The target is an ArsR/SmtB family transcription factor from Alphaproteobacteria.

Target sequence: MRTPNHLVRELEADARAAADLLRVLANEHRLLVLCALRTGELSVGQLAERVGLSQSALSQHLARLRSDRIVSTRRQGQTIFYGIADPDALSLVEALAGVMQRRREGR

Starting nanobody, numbered sequentially along the chain: QVQLQESGGGLVQAGGSLRLSCAASGSISSIYGMGWYRQAPGKQRELVAVIYRERPIYADSVKGRFTISRDNAKNTVYLQMDSLRPEDTAVYYCNAIIDDPDLTTYWGQGTQVTVSS

Folding the sequences together gives this model.
Amino acid sequence: MRTPNHLVRELEADARAAADLLRVLANEHRLLVLCALRTGELSVGQLAERVGLSQSALSQHLARLRSDRIVSTRRQGQTIFYGIADPDALSLVEALAGVMQRRREGR
Amino acid sequence: QVQLQESGGGLVQAGGSLRLSCAASGSISSIYGMGWYRQAPGKQRELVAVIYRERPIYADSVKGRFTISRDNAKNTVYLQMDSLRPEDTAVYYCNAIIDDPDLTTYWGQGTQVTVSS
Repeated sequence: MRTPNHLVRELEADARAAADLLRVLANEHRLLVLCALRTGELSVGQLAERVGLSQSALSQHLARLRSDRIVSTRRQGQTIFYGIADPDALSLVEALAGVMQRRREGR
Repeated sequence: QVQLQESGGGLVQAGGSLRLSCAASGSISSIYGMGWYRQAPGKQRELVAVIYRERPIYADSVKGRFTISRDNAKNTVYLQMDSLRPEDTAVYYCNAIIDDPDLTTYWGQGTQVTVSS
């Protein structure tokens, strides 16, 4: 059995890392972006349409997601496609989709 | 520039197994992750399984039946598909994410998997 201090430090580190990830997700537009990306790639134009933002405003959210290495990119001509690259973010988005579906059905 | 080559697709009866392979070649400094997506006729491409930073993640529909693995020395990802069902029929696409500042992604051309009942 680990000492109480070692266990507490492990839980605190996990909680801080989890909270940091959740802070990236705790924005309506970034959450919509990630939800849209959970099944595959989308272009900037497709994301802007789905999130309801101008491409300029969306680019700020994408820059945050790129900086935190949450998303991946692919260039095809002048078009940039985004996908989810962070395995924790991908897991959370998949879990959240399931939770929200159950909430709709069992309200 | 990175090229991806899928192999291992084909026709198999329901309940059977297939193993897909995808090898990355070209100017590769380091691969962040690789994965498999699939697209059935009339549907959008969907995630099947990915392995990013050595951590596998599966779509719910394939958990317990499919296993993703990676051979880093060969820059190759595998998808072992067991207990195949007709609804697994699709073109399977490999992707790779390069560990560069943009996490640049490349896709293969796809390999057909057909599961007959």

Every structure and every change in binding described here is computed rather than measured.

In the first round, substituting tyrosine 32 to phenylalanine and proline 56 to threonine appears, in the prediction, to have essentially no effect on binding. Tyr32, in CDR1, rests on the target's Ala85 and hydrogen-bonds to its backbone. Phenylalanine keeps the packing but lacks the hydroxyl, which suggests that the bond is dispensable. Position 56, in CDR2, makes no lasting contact with either side chain. The starting design remains the parent.

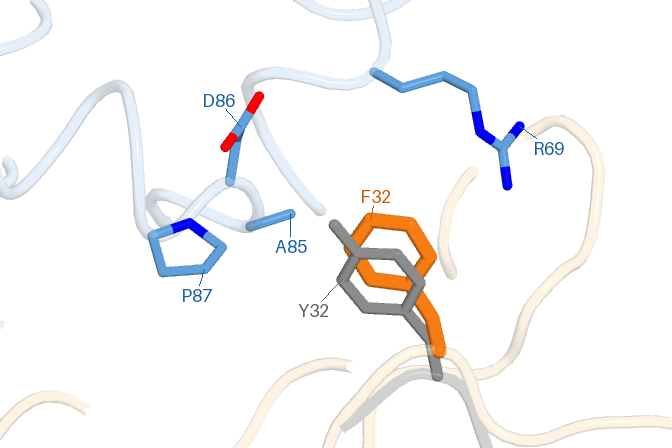
Tyrosine 32 to phenylalanine near the target's Arg69, Ala85, Asp86 and Pro87, with the old side chain gray, the new one orange and the target blue. In every panel, a dashed line is a polar contact in that particular model; the text goes by what most predictions agree on, which may be fewer bonds.

For the variant combining tyrosine 52 to phenylalanine with isoleucine 97 to glutamate, the predicted strength of binding shrinks. In the parent, Tyr52 of CDR2 lies against the target's Ala85 and Pro87, and Ile97 of CDR3 against its Ser72. The variant cannot be placed reliably on the target. Burying a charge in place of isoleucine may be costly, but the effects cannot be separated, and neither substitution is kept.

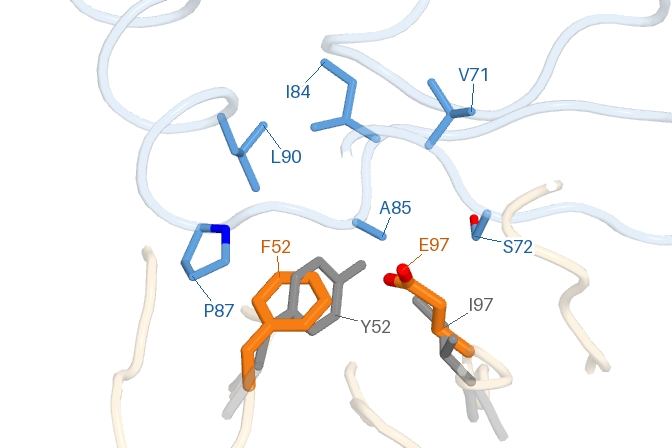
Tyrosine 52 to phenylalanine and isoleucine 97 to glutamate, overlaid on the parent's pose near the target's Ser72, Ala85 and Pro87.

It is aspartate 100 to glutamate with threonine 104 to aspartate that the next round examines, and modelled binding worsens. These CDR3 residues only graze the target, at Arg69 and Thr73 respectively. Such faint contacts do not explain why the variant lacks a dependable pose, and the parent stands.

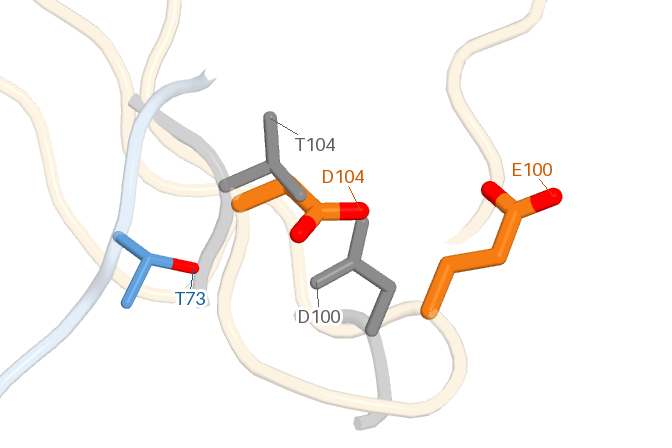
Aspartate 100 to glutamate and threonine 104 to aspartate, with the target's Thr73.

One would expect the tyrosine 32 to alanine variant to bind more weakly than the parent. Alanine removes the ring that covers the target's Ala85 as well as the hydroxyl, and no convincing complex emerges. Since phenylalanine is tolerated, the ring is probably what matters. Tyr32 is retained.

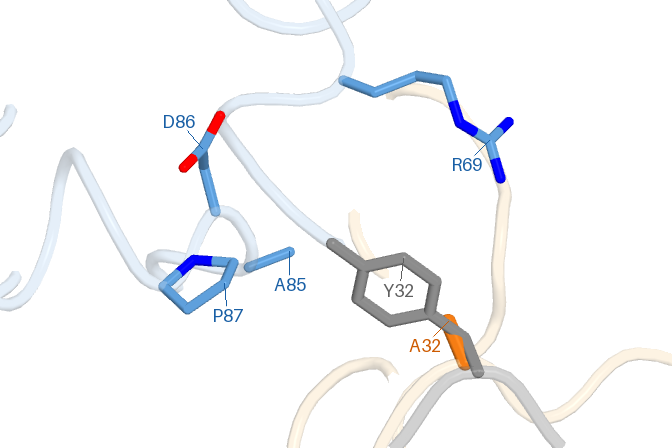
Tyrosine 32 to alanine, overlaid on the parent's pose beside the target's Arg69, Ala85, Asp86 and Pro87.

The predicted outcome of tyrosine 52 to arginine with proline 101 to threonine is a gain in binding. Arg52 still packs against the target's Pro87, and it exchanges packing on Ala85 for hydrogen bonds to the backbone of Ile84 and Ala85. Its long, flexible side chain is well suited to reaching backbone carbonyls. In CDR3, Thr101 brushes the target's Arg69 much as proline does. The binder's Tyr32 and Thr105 meanwhile lose hydrogen bonds to the backbone of the target's Ala85 and Thr73, respectively. The new contacts point to arginine, but removing a proline may also relax the loop. Both substitutions enter the new parent.

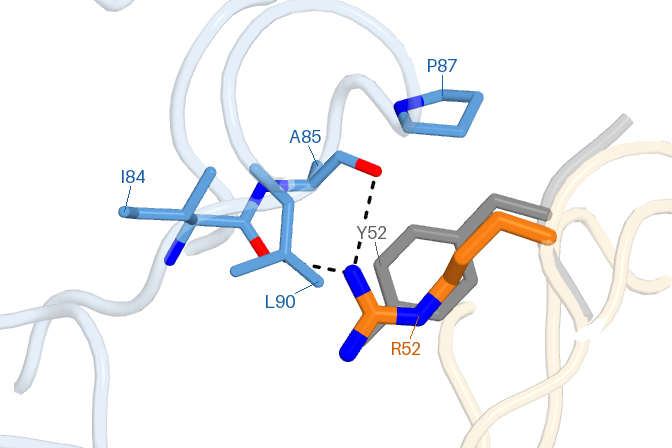
Tyrosine 52 to arginine among the target's Ile84, Ala85, Pro87 and Leu90.

Our model suggests that arginine 55 to lysine with aspartate 99 to tyrosine greatly hinders recognition of the target. Arg55, in CDR2, forms a salt bridge with the target's Asp88, packs along Pro87 and Asp88, and hydrogen-bonds to Ser91 and the Pro87 backbone. Asp99, in CDR3, pairs with the target's Arg69. Lysine keeps the charge but offers fewer hydrogen-bond donors, while tyrosine removes a charge altogether. Either could explain the uncertain pose, and both are discarded.

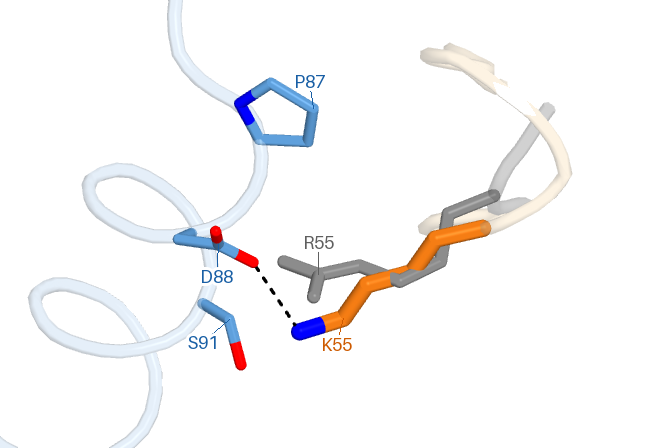
Arginine 55 to lysine beside the target's Pro87, Asp88 and Ser91.

Substituting arginine 53 to serine and leucine 103 to isoleucine appears to impair predicted binding severely. The parent's Arg53, in CDR2, forms salt bridges with the target's Asp86 and Asp88 and leans on Pro87, and the short, neutral serine cannot supply that charge. Leu103, in CDR3, packs against the target's Arg69 and Ser72 and pairs backbone to backbone with Thr73. With no trustworthy pose for the variant, the loss cannot be apportioned, and the parent is unchanged.

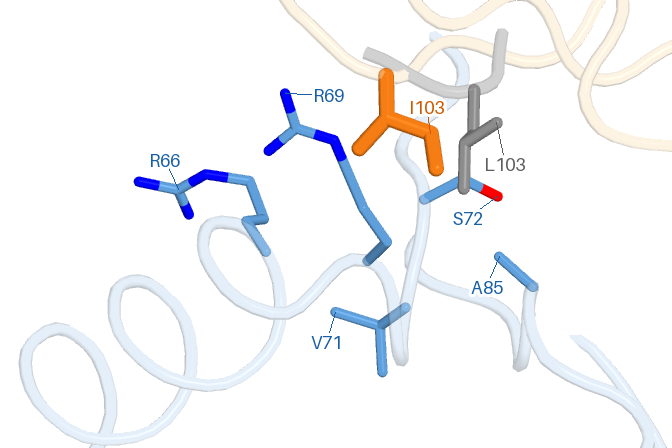
Leucine 103 to isoleucine near the target's Arg66, Arg69, Val71, Ser72 and Ala85.

For the variant with isoleucine 97 to leucine and leucine 103 to isoleucine, computed binding strength falls sharply. The parent's Ile97 sits on the target's Ser72 and Ala85, and Leu103 also meets Ser72. The swap preserves size and hydrophobicity yet leaves the pose unresolved, which suggests that side-chain shape matters at one or both positions. It is not adopted.

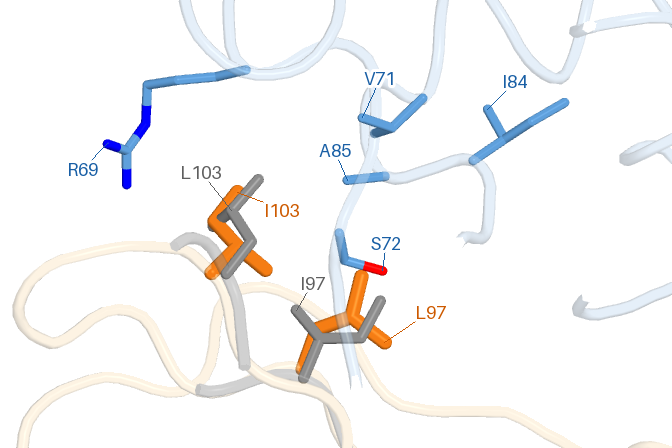
Isoleucine 97 to leucine and leucine 103 to isoleucine near the target's Arg69, Ser72 and Ala85.

Threonine 104 to alanine is considered next, and modelled binding worsens greatly. Both side chains make only glancing contact with the target's Thr73, so the contacts do not account for the loss. Threonine favors an extended backbone and may help position CDR3, an idea consistent with the earlier Asp104 variant. Thr104 stays.

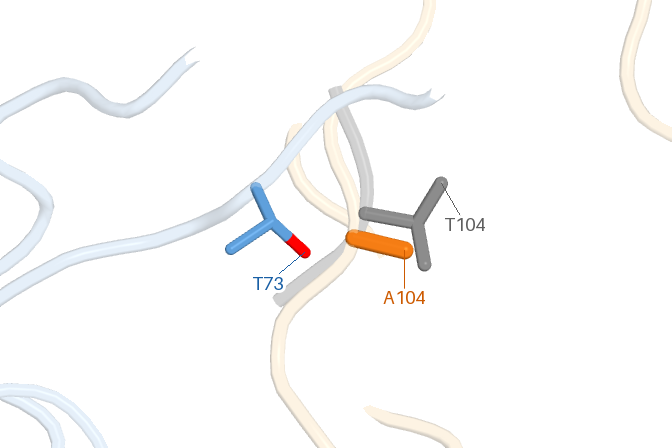
Threonine 104 to alanine beside the target's Thr73.

One would expect leucine 103 to isoleucine, made alone, to leave the nanobody binding far more weakly than the parent. No reliable pose is found. Isoleucine branches next to the backbone, which may disturb the fit against the target's Arg69 and Ser72 or the pairing with Thr73. This substitution could by itself explain both earlier losses that include it, so those rounds say little about Ser53 or Leu97. The parent keeps Leu103.

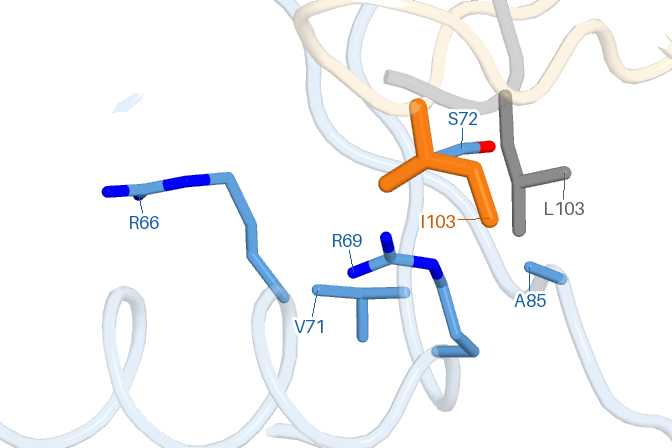
Leucine 103 to isoleucine, with the target's Arg66, Arg69, Val71, Ser72 and Ala85.

The computed outcome of isoleucine 97 to threonine is a large loss of binding, again without a well-defined complex. Threonine keeps the branching but is smaller and polar, so it probably covers the target's Ser72 and Ala85 less well. The parent keeps Ile97.

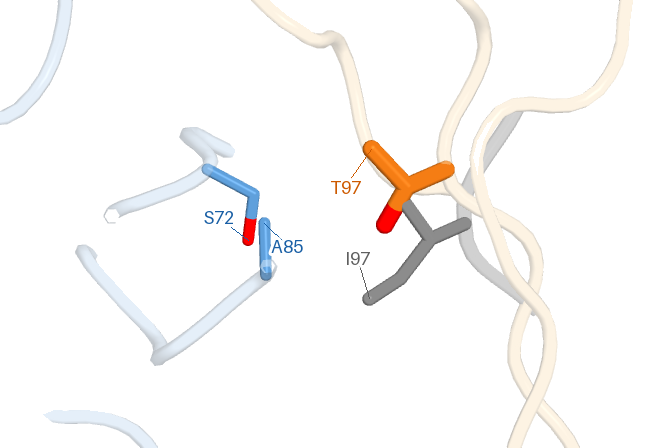
Isoleucine 97 to threonine beside the target's Ser72 and Ala85.

Our model suggests that isoleucine 97 to threonine with threonine 101 to aspartate strongly hinders recognition. The binder's Thr101 lies at the edge of the target's Arg69, where an acid might be welcome, but the pose remains uncertain. Asp101 evidently does not rescue Thr97, and neither is carried forward.

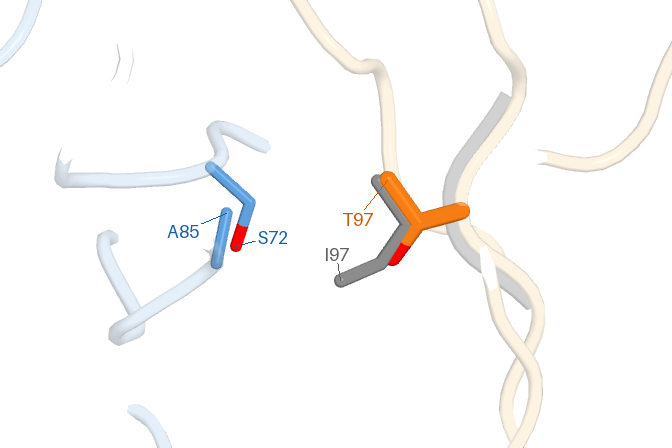
Isoleucine 97 to threonine, overlaid on the parent's pose at the target's Ser72 and Ala85.

Substituting arginine 55 to tyrosine and aspartate 102 to glutamate appears to impair modelled binding greatly. Tyrosine cannot reproduce the salt bridge from Arg55 to the target's Asp88. Asp102, in CDR3, hydrogen-bonds to the target's Thr73 through its backbone, which glutamate could in principle still do. The variant has no credible pose, so suspicion of position 55 remains an inference, and both substitutions are dropped.

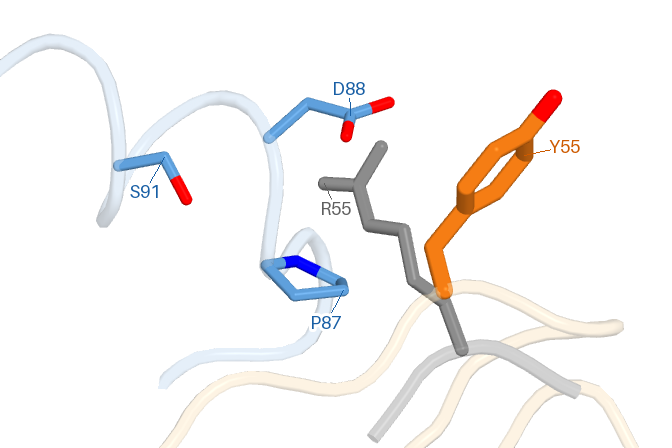
Arginine 55 to tyrosine near the target's Pro87, Asp88 and Ser91.

For the isoleucine 57 to glycine variant, the predicted strength of binding grows. Ile57, in CDR2, packs against the target's Pro87 and Leu90, whereas glycine scarcely reaches these or Ser91. Elsewhere, the binder's Val50 now meets Pro87, and Tyr32 gains packing and a hydrogen bond to the backbone at the target's Arg69. Arg52 gives up its hydrogen bonds to the target's Ile84 and Ala85, and Arg53 its salt bridge to Asp88. Removing bulk seems to let the nanobody settle differently, and this variant becomes the parent.

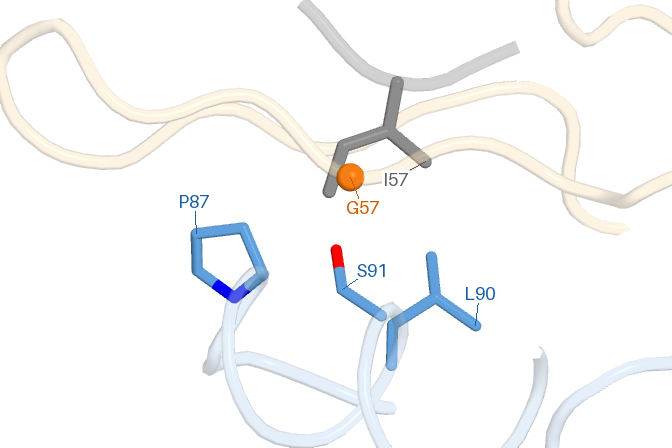
Isoleucine 57 to glycine beside the target's Pro87, Leu90 and Ser91.

The following round concerns tyrosine 58 to asparagine, and computed binding worsens markedly. Either residue at this CDR2 position only skims the target's Leu90 and Glu94. The binder's Asp60 gains a backbone hydrogen bond to Glu94, but Tyr32 loses its bond to the target's Arg69 and its packing on Ala85. The Tyr58 ring may therefore act indirectly, by supporting the nanobody's orientation, and it is retained.

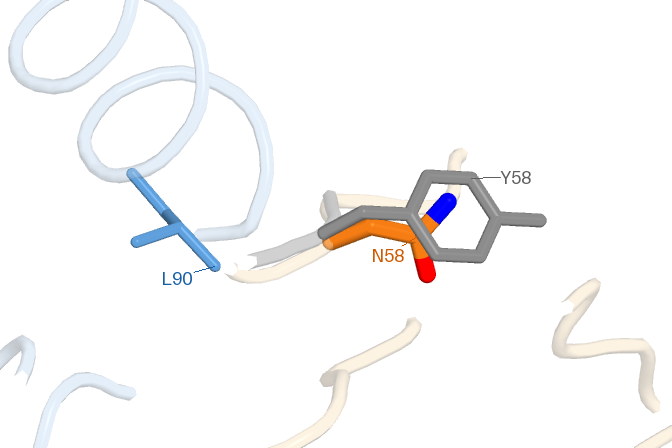
Tyrosine 58 to asparagine near the target's Leu90.

One would expect the variant with tyrosine 32 to phenylalanine and leucine 103 to glutamine to bind more tightly than the parent. Phe32 keeps its packing on the target's Arg69 but loses the hydrogen bond there and the contact with Ala85. Gln103 leaves the target's Ser72 and Thr73 to lie along Arg66, Ser67 and Arg69, a polar surface that plausibly suits its flexible, amide-tipped chain. The binder's Asp102 and Thr105 also lose their backbone bonds to Thr73, and Thr105 its bond to Ser72. In exchange, the framework engages: Tyr37 packs on the target's Glu41 and hydrogen-bonds to the Ile84 backbone, while Arg45 pairs backbone to backbone with Glu41. The earlier neutral result with Phe32 hints that glutamine drives the shift, but that round has a different parent and does not isolate it. Both substitutions are kept.

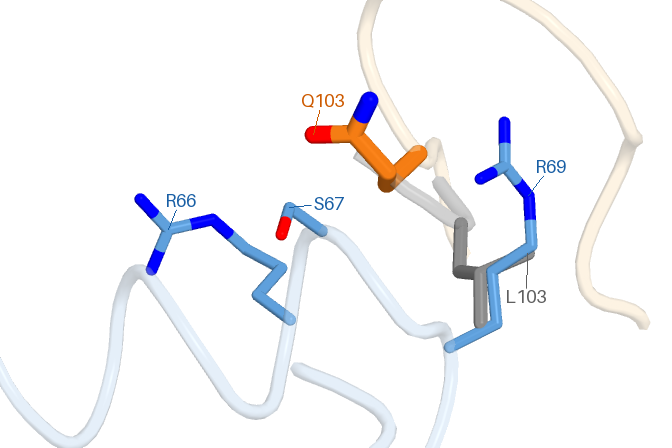
Leucine 103 to glutamine, with the previous binder overlaid on the new pose near the target's Arg66, Ser67 and Arg69.

This variant is the best design overall, with a confidently modelled interface and predicted binding far better than at the start. It carries Phe32, Arg52, Gly57, Thr101 and Gln103.

Final sequence: QVQLQESGGGLVQAGGSLRLSCAASGSISSIFGMGWYRQAPGKQRELVAVIRRERPGYADSVKGRFTISRDNAKNTVYLQMDSLRPEDTAVYYCNAIIDDTDQTTYWGQGTQVTVSS

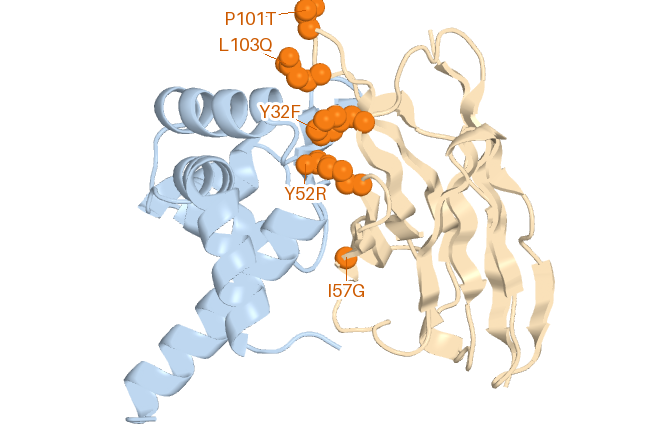
The final complex, with the target pale blue, the binder pale orange and side chains that differ from the start as orange spheres.

Against this target, the predictions favor a binder that surrounds Arg69 and covers the neighboring Ser72, Ala85 and Pro87. The target's Arg69 is met by an aromatic ring at binder position 32, an acid at 99 and glutamine at 103. Ile97 and Val50 provide the hydrophobic cover, and every variant that replaces Ile97 is predicted to bind worse. The target's acidic Asp86 and Asp88 are matched by arginines at binder positions 52 and 55, although neither is tested alone. The framework extends the interface: Tyr37, Arg45 and Leu47 meet the target's loop from Thr39 to Glu41, Trp107 meets its Thr73 and Arg74, and Asp60 and Lys63 form salt bridges with its Arg38 and Glu94, respectively.

The predictions also favor glycine over isoleucine at binder position 57, and the retention of Tyr58 and Thr104 despite their slight contacts. The clearest substitutions to avoid, each computed to weaken binding on its own, are alanine at 32 or 104, asparagine at 58, threonine at 97 and isoleucine at 103.